The target is cytosine deaminase from Halogeometricum.

Target sequence: MSDLDSLDHERYVEEAIALAREAGARGDGPYGSLLVVDDAVVMEETNRERTEDDLALHPELTVARRMARELAPEERERAVLYTSTEPCPMCSGGLSISNLGAVVYSVSGARAAEEFGGSEGVPCGEVFERRGRDVDVVGPVLEAEGLAVHREFRDGD

Starting minibinder sequence: VRFTDEELRLLDALLELQEARRREGSGRGARQNENVYRRLERIREIASNPGEYSPREVEAARYRLAIFIRRFRDELV

Predicted starting complex, target first:
Amino acid sequence: MSDLDSLDHERYVEEAIALAREAGARGDGPYGSLLVVDDAVVMEETNRERTEDDLALHPELTVARRMARELAPEERERAVLYTSTEPCPMCSGGLSISNLGAVVYSVSGARAAEEFGGSEGVPCGEVFERRGRDVDVVGPVLEAEGLAVHREFRDGD
Amino acid sequence: VRFTDEELRLLDALLELQEARRREGSGRGARQNENVYRRLERIREIASNPGEYSPREVEAARYRLAIFIRRFRDELV
């Protein structure tokens, strides 16, 4: 079991937000994620949905698939996903299958929908709970900074 | 938009620091050090090729560099 409260959530979320900016600058959706195991970043992913023409290429789902291939089960249980925006239902499903320990996000689905429109979707914690998974969910973290990336790439188009 | 002279100096210092850590590193933290080094090399690629990257790509790289500078500030002096 990871010691979630001992991790510097703001540091890692800031890195996820930087990944989101990278994706947005490339012409993809402004979403980024990283995976921490034992207080070390072991994976980073960005949205590649548009540039690779694949609706499934959300960073959270890519991380979930990599966890299944690259980490032992006990490492997955200690893994913490840091992500710029709360995982959508698709990604939450994949993350629940990976059996990771926690998700920490900057901008919730509800907050994004409130400001930018669209569906808030299903909160990731509800997906985890209904699948009987013990996944801790922490958020929002650095919400203003996370929102700024979304605003930049909506206005810059 | 371009990297400032100070940003380029700090980027070079960060790359030197991370290269030294790679040469000295074993086991513990090696995966994290390699990830940081790879990202700094990407930033250097963007900084070294003005005009080949959009202003937005340059700004994203500068944003990422600022994060690394803050993270490693005590080690850069």
């Amino acid at each position: 079991m990871s010691d979630l409260d001992s991790l510097d959530h703001e540091r890692y979320v800031e890195e996820a937000i930087a990944l989101a900016r990278e994706a947005g600058a490339r012409g993809d959706g402004p979403y980024g994620s990283l995976l921490v195991v034992d207080d070390a970043v072991v994976m980073e992913e960005t949205n590649r949905e548009r540039t690779e023409d694949d609706l499934a290429l959300h960073p959270e789902l890519t991380v979930a698939r990599r966890m299944a291939r690259e980490l032992a089960p006990e490492e997955r249980e200690r893994a913490v996903l840091y992500t710029s925006t709360e995982p959508c239902p698709m990604c939450s499903g994949g993350l629940s299958i990976s059996n990771l320990g926690a998700v920490v996000y900057s901008v919730s689905g509800a907050r994004a929908a409130e400001e930018f429109g669209g569906s808030e979707g299903v909160p990731c914690g509800e997906v985890f709970e209904r699948r009987g998974r013990d996944v801790d969910v922490v958020g929002p973290v650095l919400e203003a900074e996370g929102l700024a990336v979304h605003r930049e790439f909506r206005d810059g188009d | 938009v371009r990297f400032t002279d100070e940003e380029l100096r700090l980027l070079d210092a960060l790359l030197e620091l991370q290269e030294a850590r790679r040469r000295e590193g074993s086991g513990r933290g090696a995966r994290q050090n390699e990830n940081v080094y790879r990202r700094l090399e990407r930033i250097r690629e963007i900084a070294s090729n003005p005009g080949e990257y959009s202003p937005r790509e340059v700004e994203a790289a500068r944003y990422r560099l600022a994060i690394f500078i803050r993270r490693f500030r005590d080690e850069l002096v």

All structures and binding outcomes here are computed by a model, not measured.

Does changing binder Arg56 to Trp and Arg64 to Lys disrupt association with the target? Yes, predicted association suffers badly. Arg56 originally touches target Ala25, Phe153 and Gly156 and hydrogen-bonds to the Glu152 backbone, while Arg64 forms salt bridges with target Glu22 and Glu44. The variant cannot be placed reliably, so its contacts offer no explanation. The starting design remains the incumbent, the best so far, on which each variant is built.

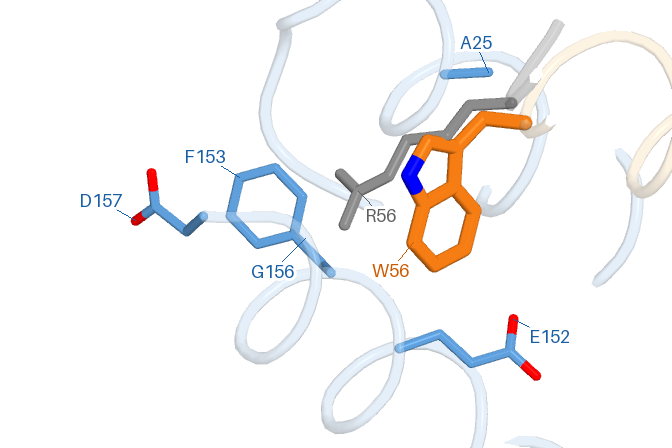
Arg56 to Trp near target Ala25, Glu152 and Phe153, with the old side chain gray, the new one orange and target residues blue. The close-ups each come from a single predicted structure, whose polar contacts are dashed; some don't hold up in repeat predictions, and the text doesn't count them.

Is Arg64 to Leu with Ile67 to Arg bad news for binding? Yes, very bad news in the prediction, and the incumbent stays. No dependable arrangement emerges. Leucine cannot keep Arg64's salt bridges, and arginine puts a charge where Ile67 rests against target Glu14, so either replacement could be responsible.

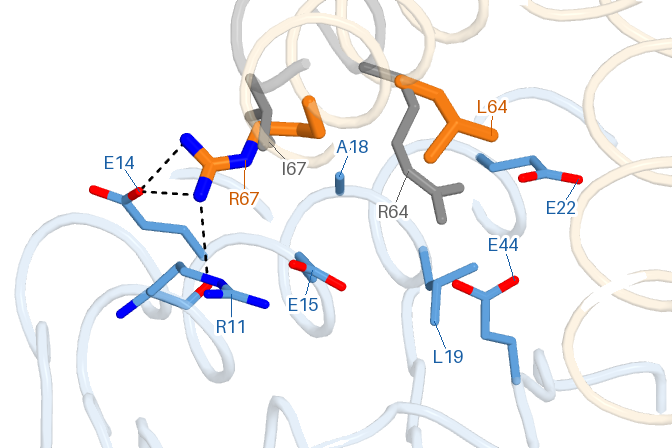
Arg64 to Leu and Ile67 to Arg near target Glu14, Glu22 and Glu44.

If the binder carried Asn35 to Met, Ala60 to Leu and Ile67 to Leu, would binding get stronger? No, it is predicted to weaken greatly, and none is kept. The binder's position becomes uncertain. Ala60 lies against target Arg21 and Glu22, where leucine may be too bulky, though that replacement is not tested alone.

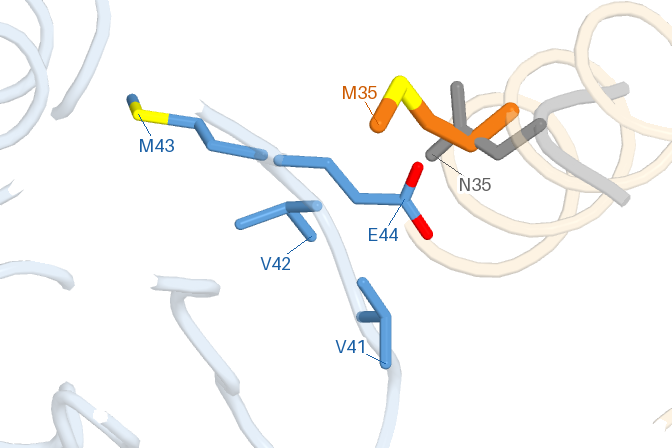
Asn35 to Met beside target Val41, Val42, Met43 and Glu44.

Does Gln32 to Ala with Asn35 to Leu strengthen, weaken or preserve binding? It strengthens it greatly, by the computed estimate, and becomes the incumbent. Position 32 gives up a hydrogen bond to the backbone of target Val41 and most of its contact with target Ala40. Leu35, however, settles against target Val41 and Val42, which asparagine only grazes. Covering this nonpolar strand plausibly outweighs the lost bond.

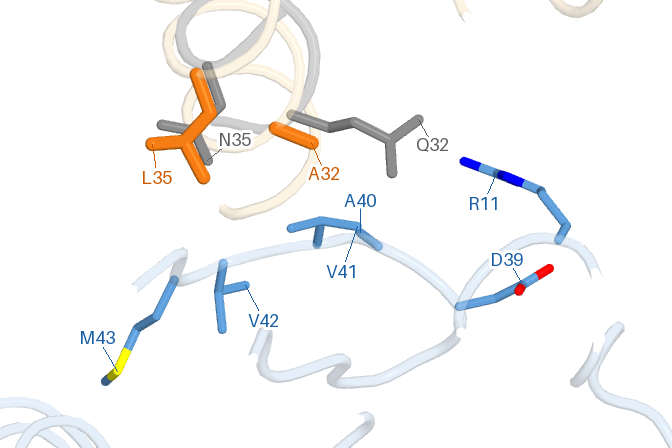
Gln32 to Ala and Asn35 to Leu beside target Ala40, Val41 and Val42.

If we swap Tyr63 to Glu and Arg71 to Asn, does the binder hold on any differently? Yes, its modelled hold loosens, so the incumbent stands. Glu63 gains a salt bridge to target Arg21 but loses tyrosine's contact with target Ala18. Asn71 hydrogen-bonds to target Glu15 in place of a salt bridge. The new charge pair apparently does not repay these losses.

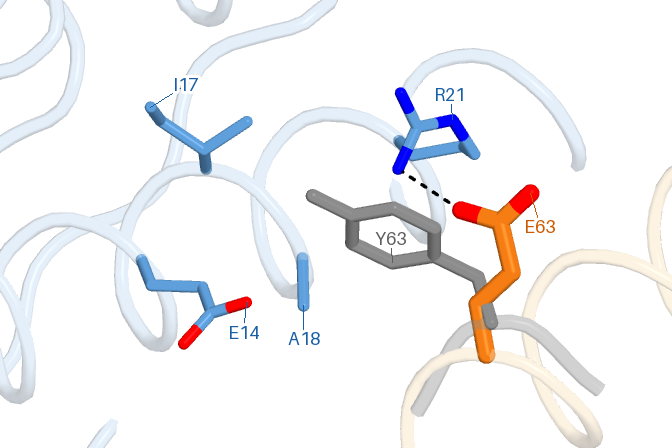
Tyr63 to Glu near target Ala18 and Arg21.

Does Ala66 to Leu with Ile67 to Arg tend to improve or spoil binding? It spoils predicted binding severely and is dropped. Ala66 has no lasting target contact, and the variant has no trustworthy placement. Both variants with Arg67 end this way, hinting that arginine fits poorly here despite nearby target Glu14.

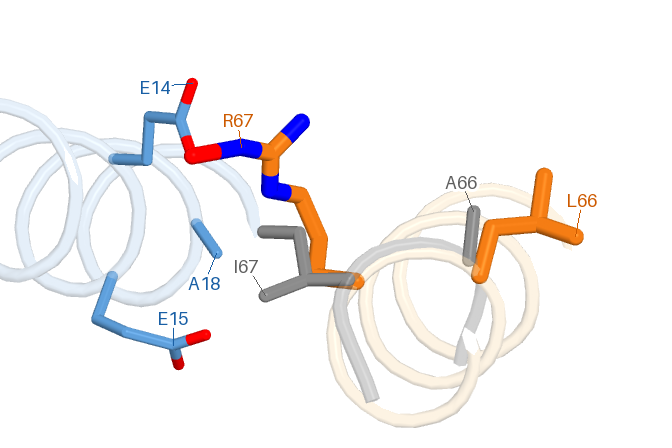
Ala66 to Leu and Ile67 to Arg near target Glu14, Glu15 and Ala18.

Does Arg31 to Ile with Arg71 to Thr disrupt association? No, predicted association is about the same, and the incumbent stays. Ile31 keeps the contact with target Val42, while Thr71 loses the salt bridge to target Glu15 and eases away from target Arg11. Less repulsion between arginines, plus new packing elsewhere against target Glu15, Ile17 and Ala18, may compensate.

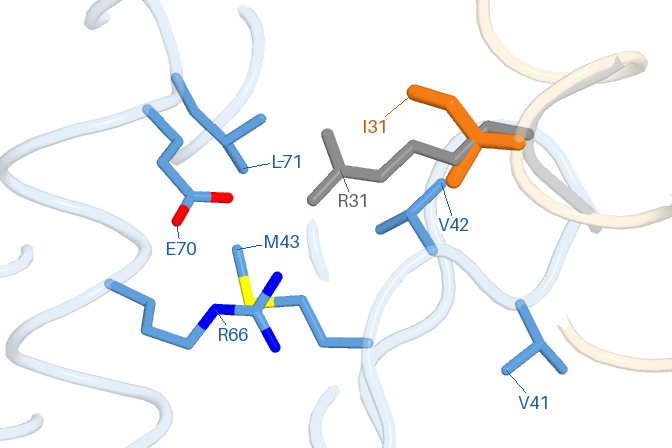
Arg31 to Ile near target Val42, Glu70 and Leu71.

Is combining Ala32 to Leu, Glu57 to Pro and Tyr63 to Ser bad news? Yes, computed binding is far worse, and all are discarded. Without a credible complex, the cause is unclear. Serine is probably too short to cover target Ala18 and Arg21 as tyrosine does, and proline could disturb the binder's helix beside target Ala25.

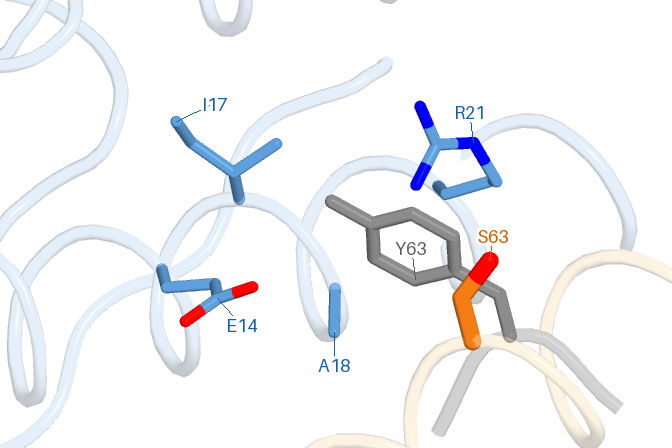
Tyr63 to Ser near target Ile17, Ala18 and Arg21.

With Arg31 to Asn, Arg39 to Phe and Arg71 to His, would binding get stronger? No, it is expected to weaken sharply, leaving the incumbent in place. Asn31 largely releases target Val42, and His71 touches target Glu15 without a salt bridge. Phe39 meets target Leu19 but forfeits bridges to target Glu22 and Glu44. Withdrawing so much positive charge probably suits this acidic surface poorly.

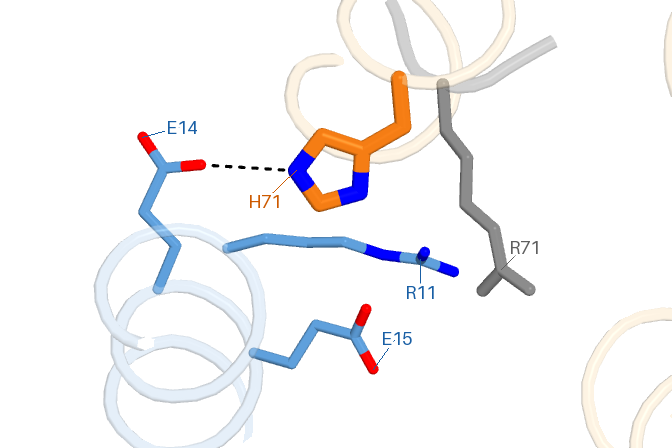
Arg71 to His near target Arg11, Glu14 and Glu15.

What is your best estimate for Arg56 to Phe with Ile67 to Met: stronger, weaker or unchanged? Much weaker, by the prediction, so neither is kept. Phe56 still touches target Ala25 and Phe153 but loses a hydrogen bond to the target's Gly156 backbone, and binder Arg39 loses its packing against target Glu44. Met67 adds contacts with target Glu15 and Ala18, which evidently do not rescue the variant.

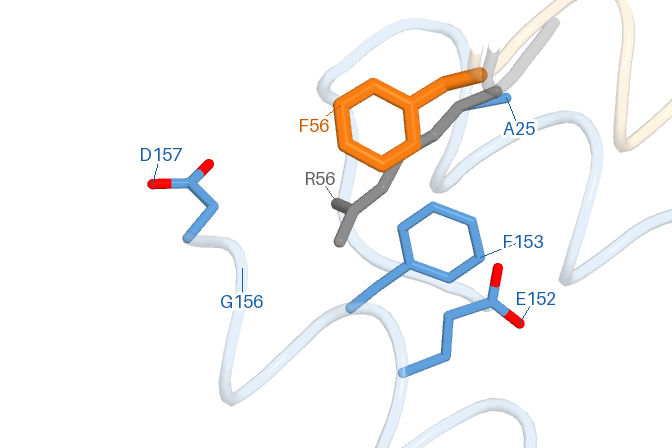
Arg56 to Phe near target Ala25, Phe153 and Gly156.

If we swap Arg28 to Trp, Ala32 to Val and Arg64 to Met, does the hold change? Yes, the predicted hold weakens, and the incumbent remains. Trp28 reaches target Leu71, Val32 meets target Ala40, and Met64 lies against target Ala18 and Leu19. Gone are Arg28's salt bridges to target Asp38 and Glu75, and Arg64's to target Glu22 and Glu44. Nonpolar contact may be a poor substitute for the latter pair.

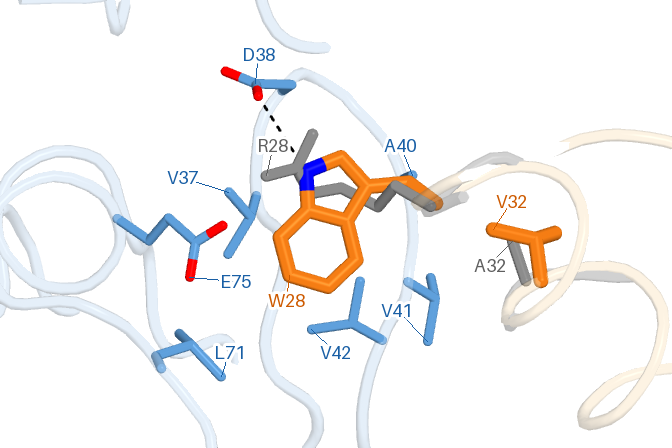
Arg28 to Trp and Ala32 to Val near target Asp38, Ala40, Leu71 and Glu75.

Does Glu57 to Val with Arg71 to Tyr improve or spoil binding? It spoils modelled binding and is set aside. Val57 touches target Ala25 as glutamate does. Tyr71 trades the salt bridge with target Glu15 for a hydrogen bond to target Arg11. The Thr71 variant loses that bridge without net harm, so the contacts do not fully explain this result.

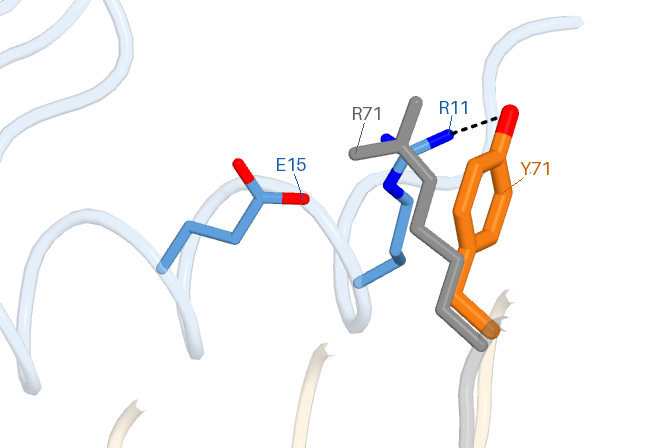
Arg71 to Tyr near target Arg11 and Glu15.

Does Arg28 to Ala with Ile67 to Leu disrupt association? No, predicted association improves, making this the incumbent. Ala28 retains only its contact with target Val37, shedding salt bridges to target Asp38 and Glu75 but also escaping the like charge of target Arg78. Leu67 spans target Glu14 and Glu15, while binder Arg71 loses its bridge to the latter. Reduced repulsion or better packing could account for the gain.

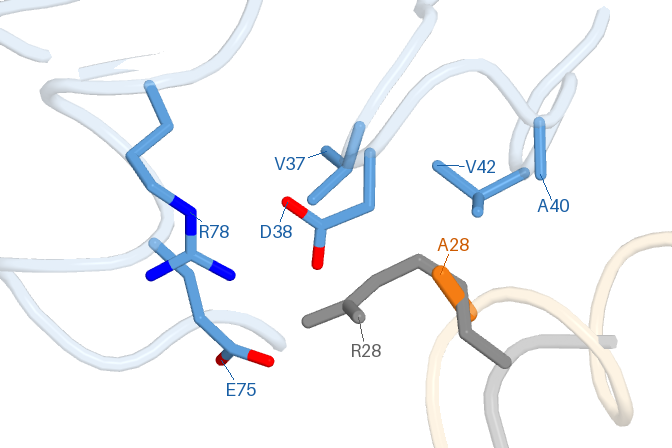
Arg28 to Ala near target Val37, Asp38, Glu75 and Arg78.

Is Asn33 to Ala with Leu76 to Ile bad news for binding? Yes, predicted binding worsens, and both are dropped. Neither position steadily touches the target before or after, and binder Arg31 even gains a salt bridge to target Glu75. The contacts leave the decline unexplained.

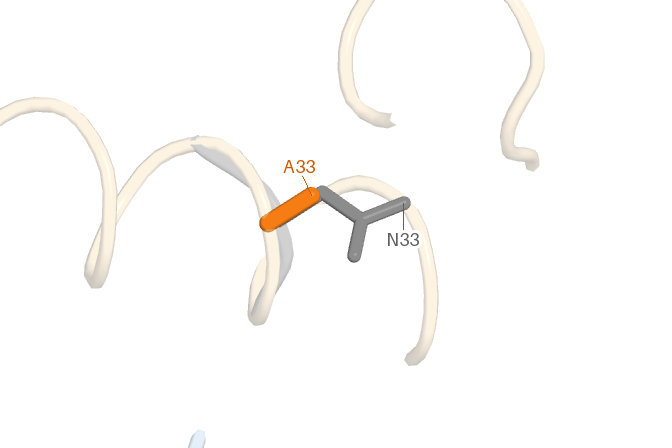
Asn33 to Ala, with no target residue close enough to be drawn.

If the binder carried Arg56 to Gln and Leu67 to Phe, would binding get stronger? No, computed binding falls steeply, and the incumbent holds. Gln56 keeps contact with target Ala25 but loses the target's Phe153, Gly156 backbone and Asp157 salt bridge. Phe67 shifts from target Glu14 toward target Arg11, and its ring may fit less well than leucine. New salt bridges elsewhere do not make up the difference.

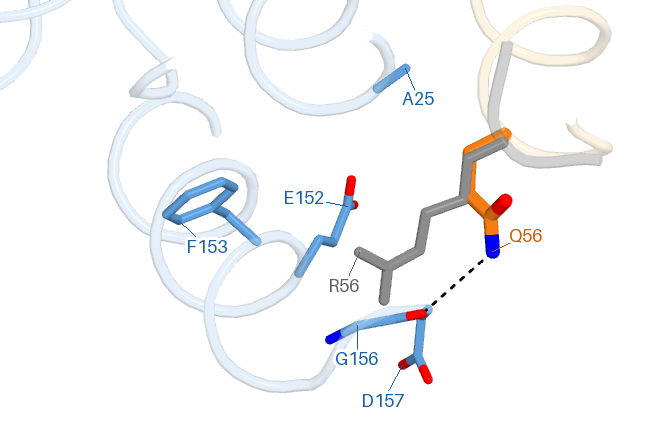
Arg56 to Gln near target Ala25, Phe153 and Asp157.

Do Arg56 to Ala, Tyr63 to Ile and Phe68 to Tyr together strengthen, weaken or preserve binding? They strengthen it, by the computed estimate, and all enter the incumbent. Ala56 leaves arginine's partners for target Arg26, and Ile63 exchanges target Ala18 for Arg21 and Glu22. Where Phe68 has no steady contact, Tyr68 touches and hydrogen-bonds to target Glu44, which binder Arg39 releases. The added hydroxyl is an appealing explanation, but no variant isolates it.

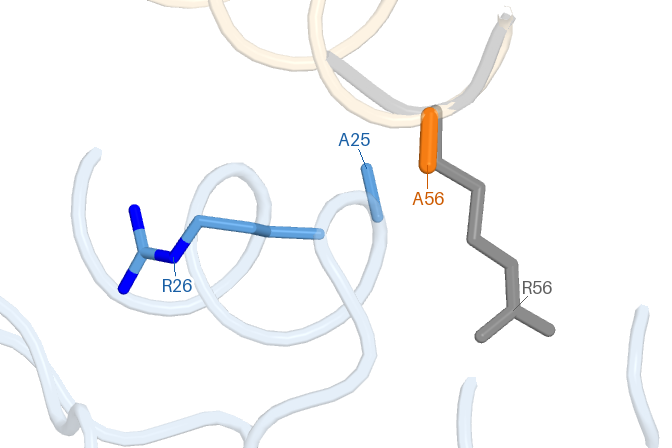
Arg56 to Ala near target Ala25 and Arg26, with the old binder laid onto the new pose.

If we swap Leu35 to Phe and Ala60 to Val, does the binder hold on differently? Yes, it loses much of its predicted hold, and neither is kept. Leu35 lies along the target strand from Val41 to Glu44, whereas Phe35 misses both valines. Val60 presses more closely on target Glu22, and binder Ala56 parts from target Arg26. The larger side chains may keep the helices from seating.

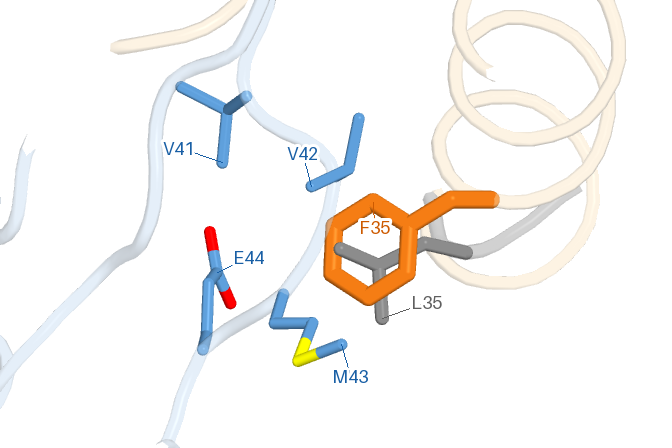
Leu35 to Phe beside target Val41, Val42, Met43 and Glu44.

The best design overall carries Ala28, Ala32, Leu35, Ala56, Ile63, Leu67 and Tyr68. Its interface is confidently modelled, and its predicted binding is far better than the start's.

Final sequence: VRFTDEELRLLDALLELQEARRREGSGAGARANELVYRRLERIREIASNPGEYSPAEVEAARIRLALYIRRFRDELV

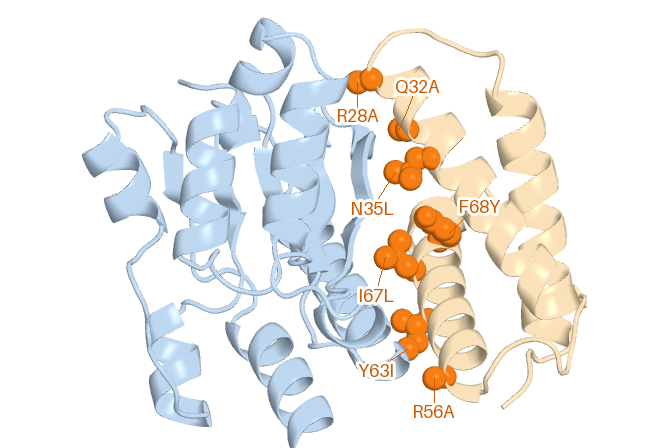
The final complex, with the target pale blue, the binder pale orange and side chains that differ from the start as orange spheres.

For this target, the predictions favor aliphatic packing combined with partners for its glutamates. Binder Leu35 covers the target's Val41 to Glu44 strand, with binder Arg31 alongside on target Val42. On the target helix, binder Ile63 meets Arg21 and Glu22, and binder Leu67 meets Glu15, Ala18 and Leu19. In the final complex, binder Arg64 bridges target Glu22 and Glu44, binder Arg71 bridges target Glu15 and Glu44, and binder Tyr68 hydrogen-bonds to that same Glu44. Alanine suffices at binder positions 28, 32 and 56.

The predictions disfavor variants that replace binder Arg64, enlarge Ala60, put phenylalanine at 35 or 67, put arginine at 67, or put an aromatic ring at 56. Because every variant combines replacements, each of these preferences is an inference.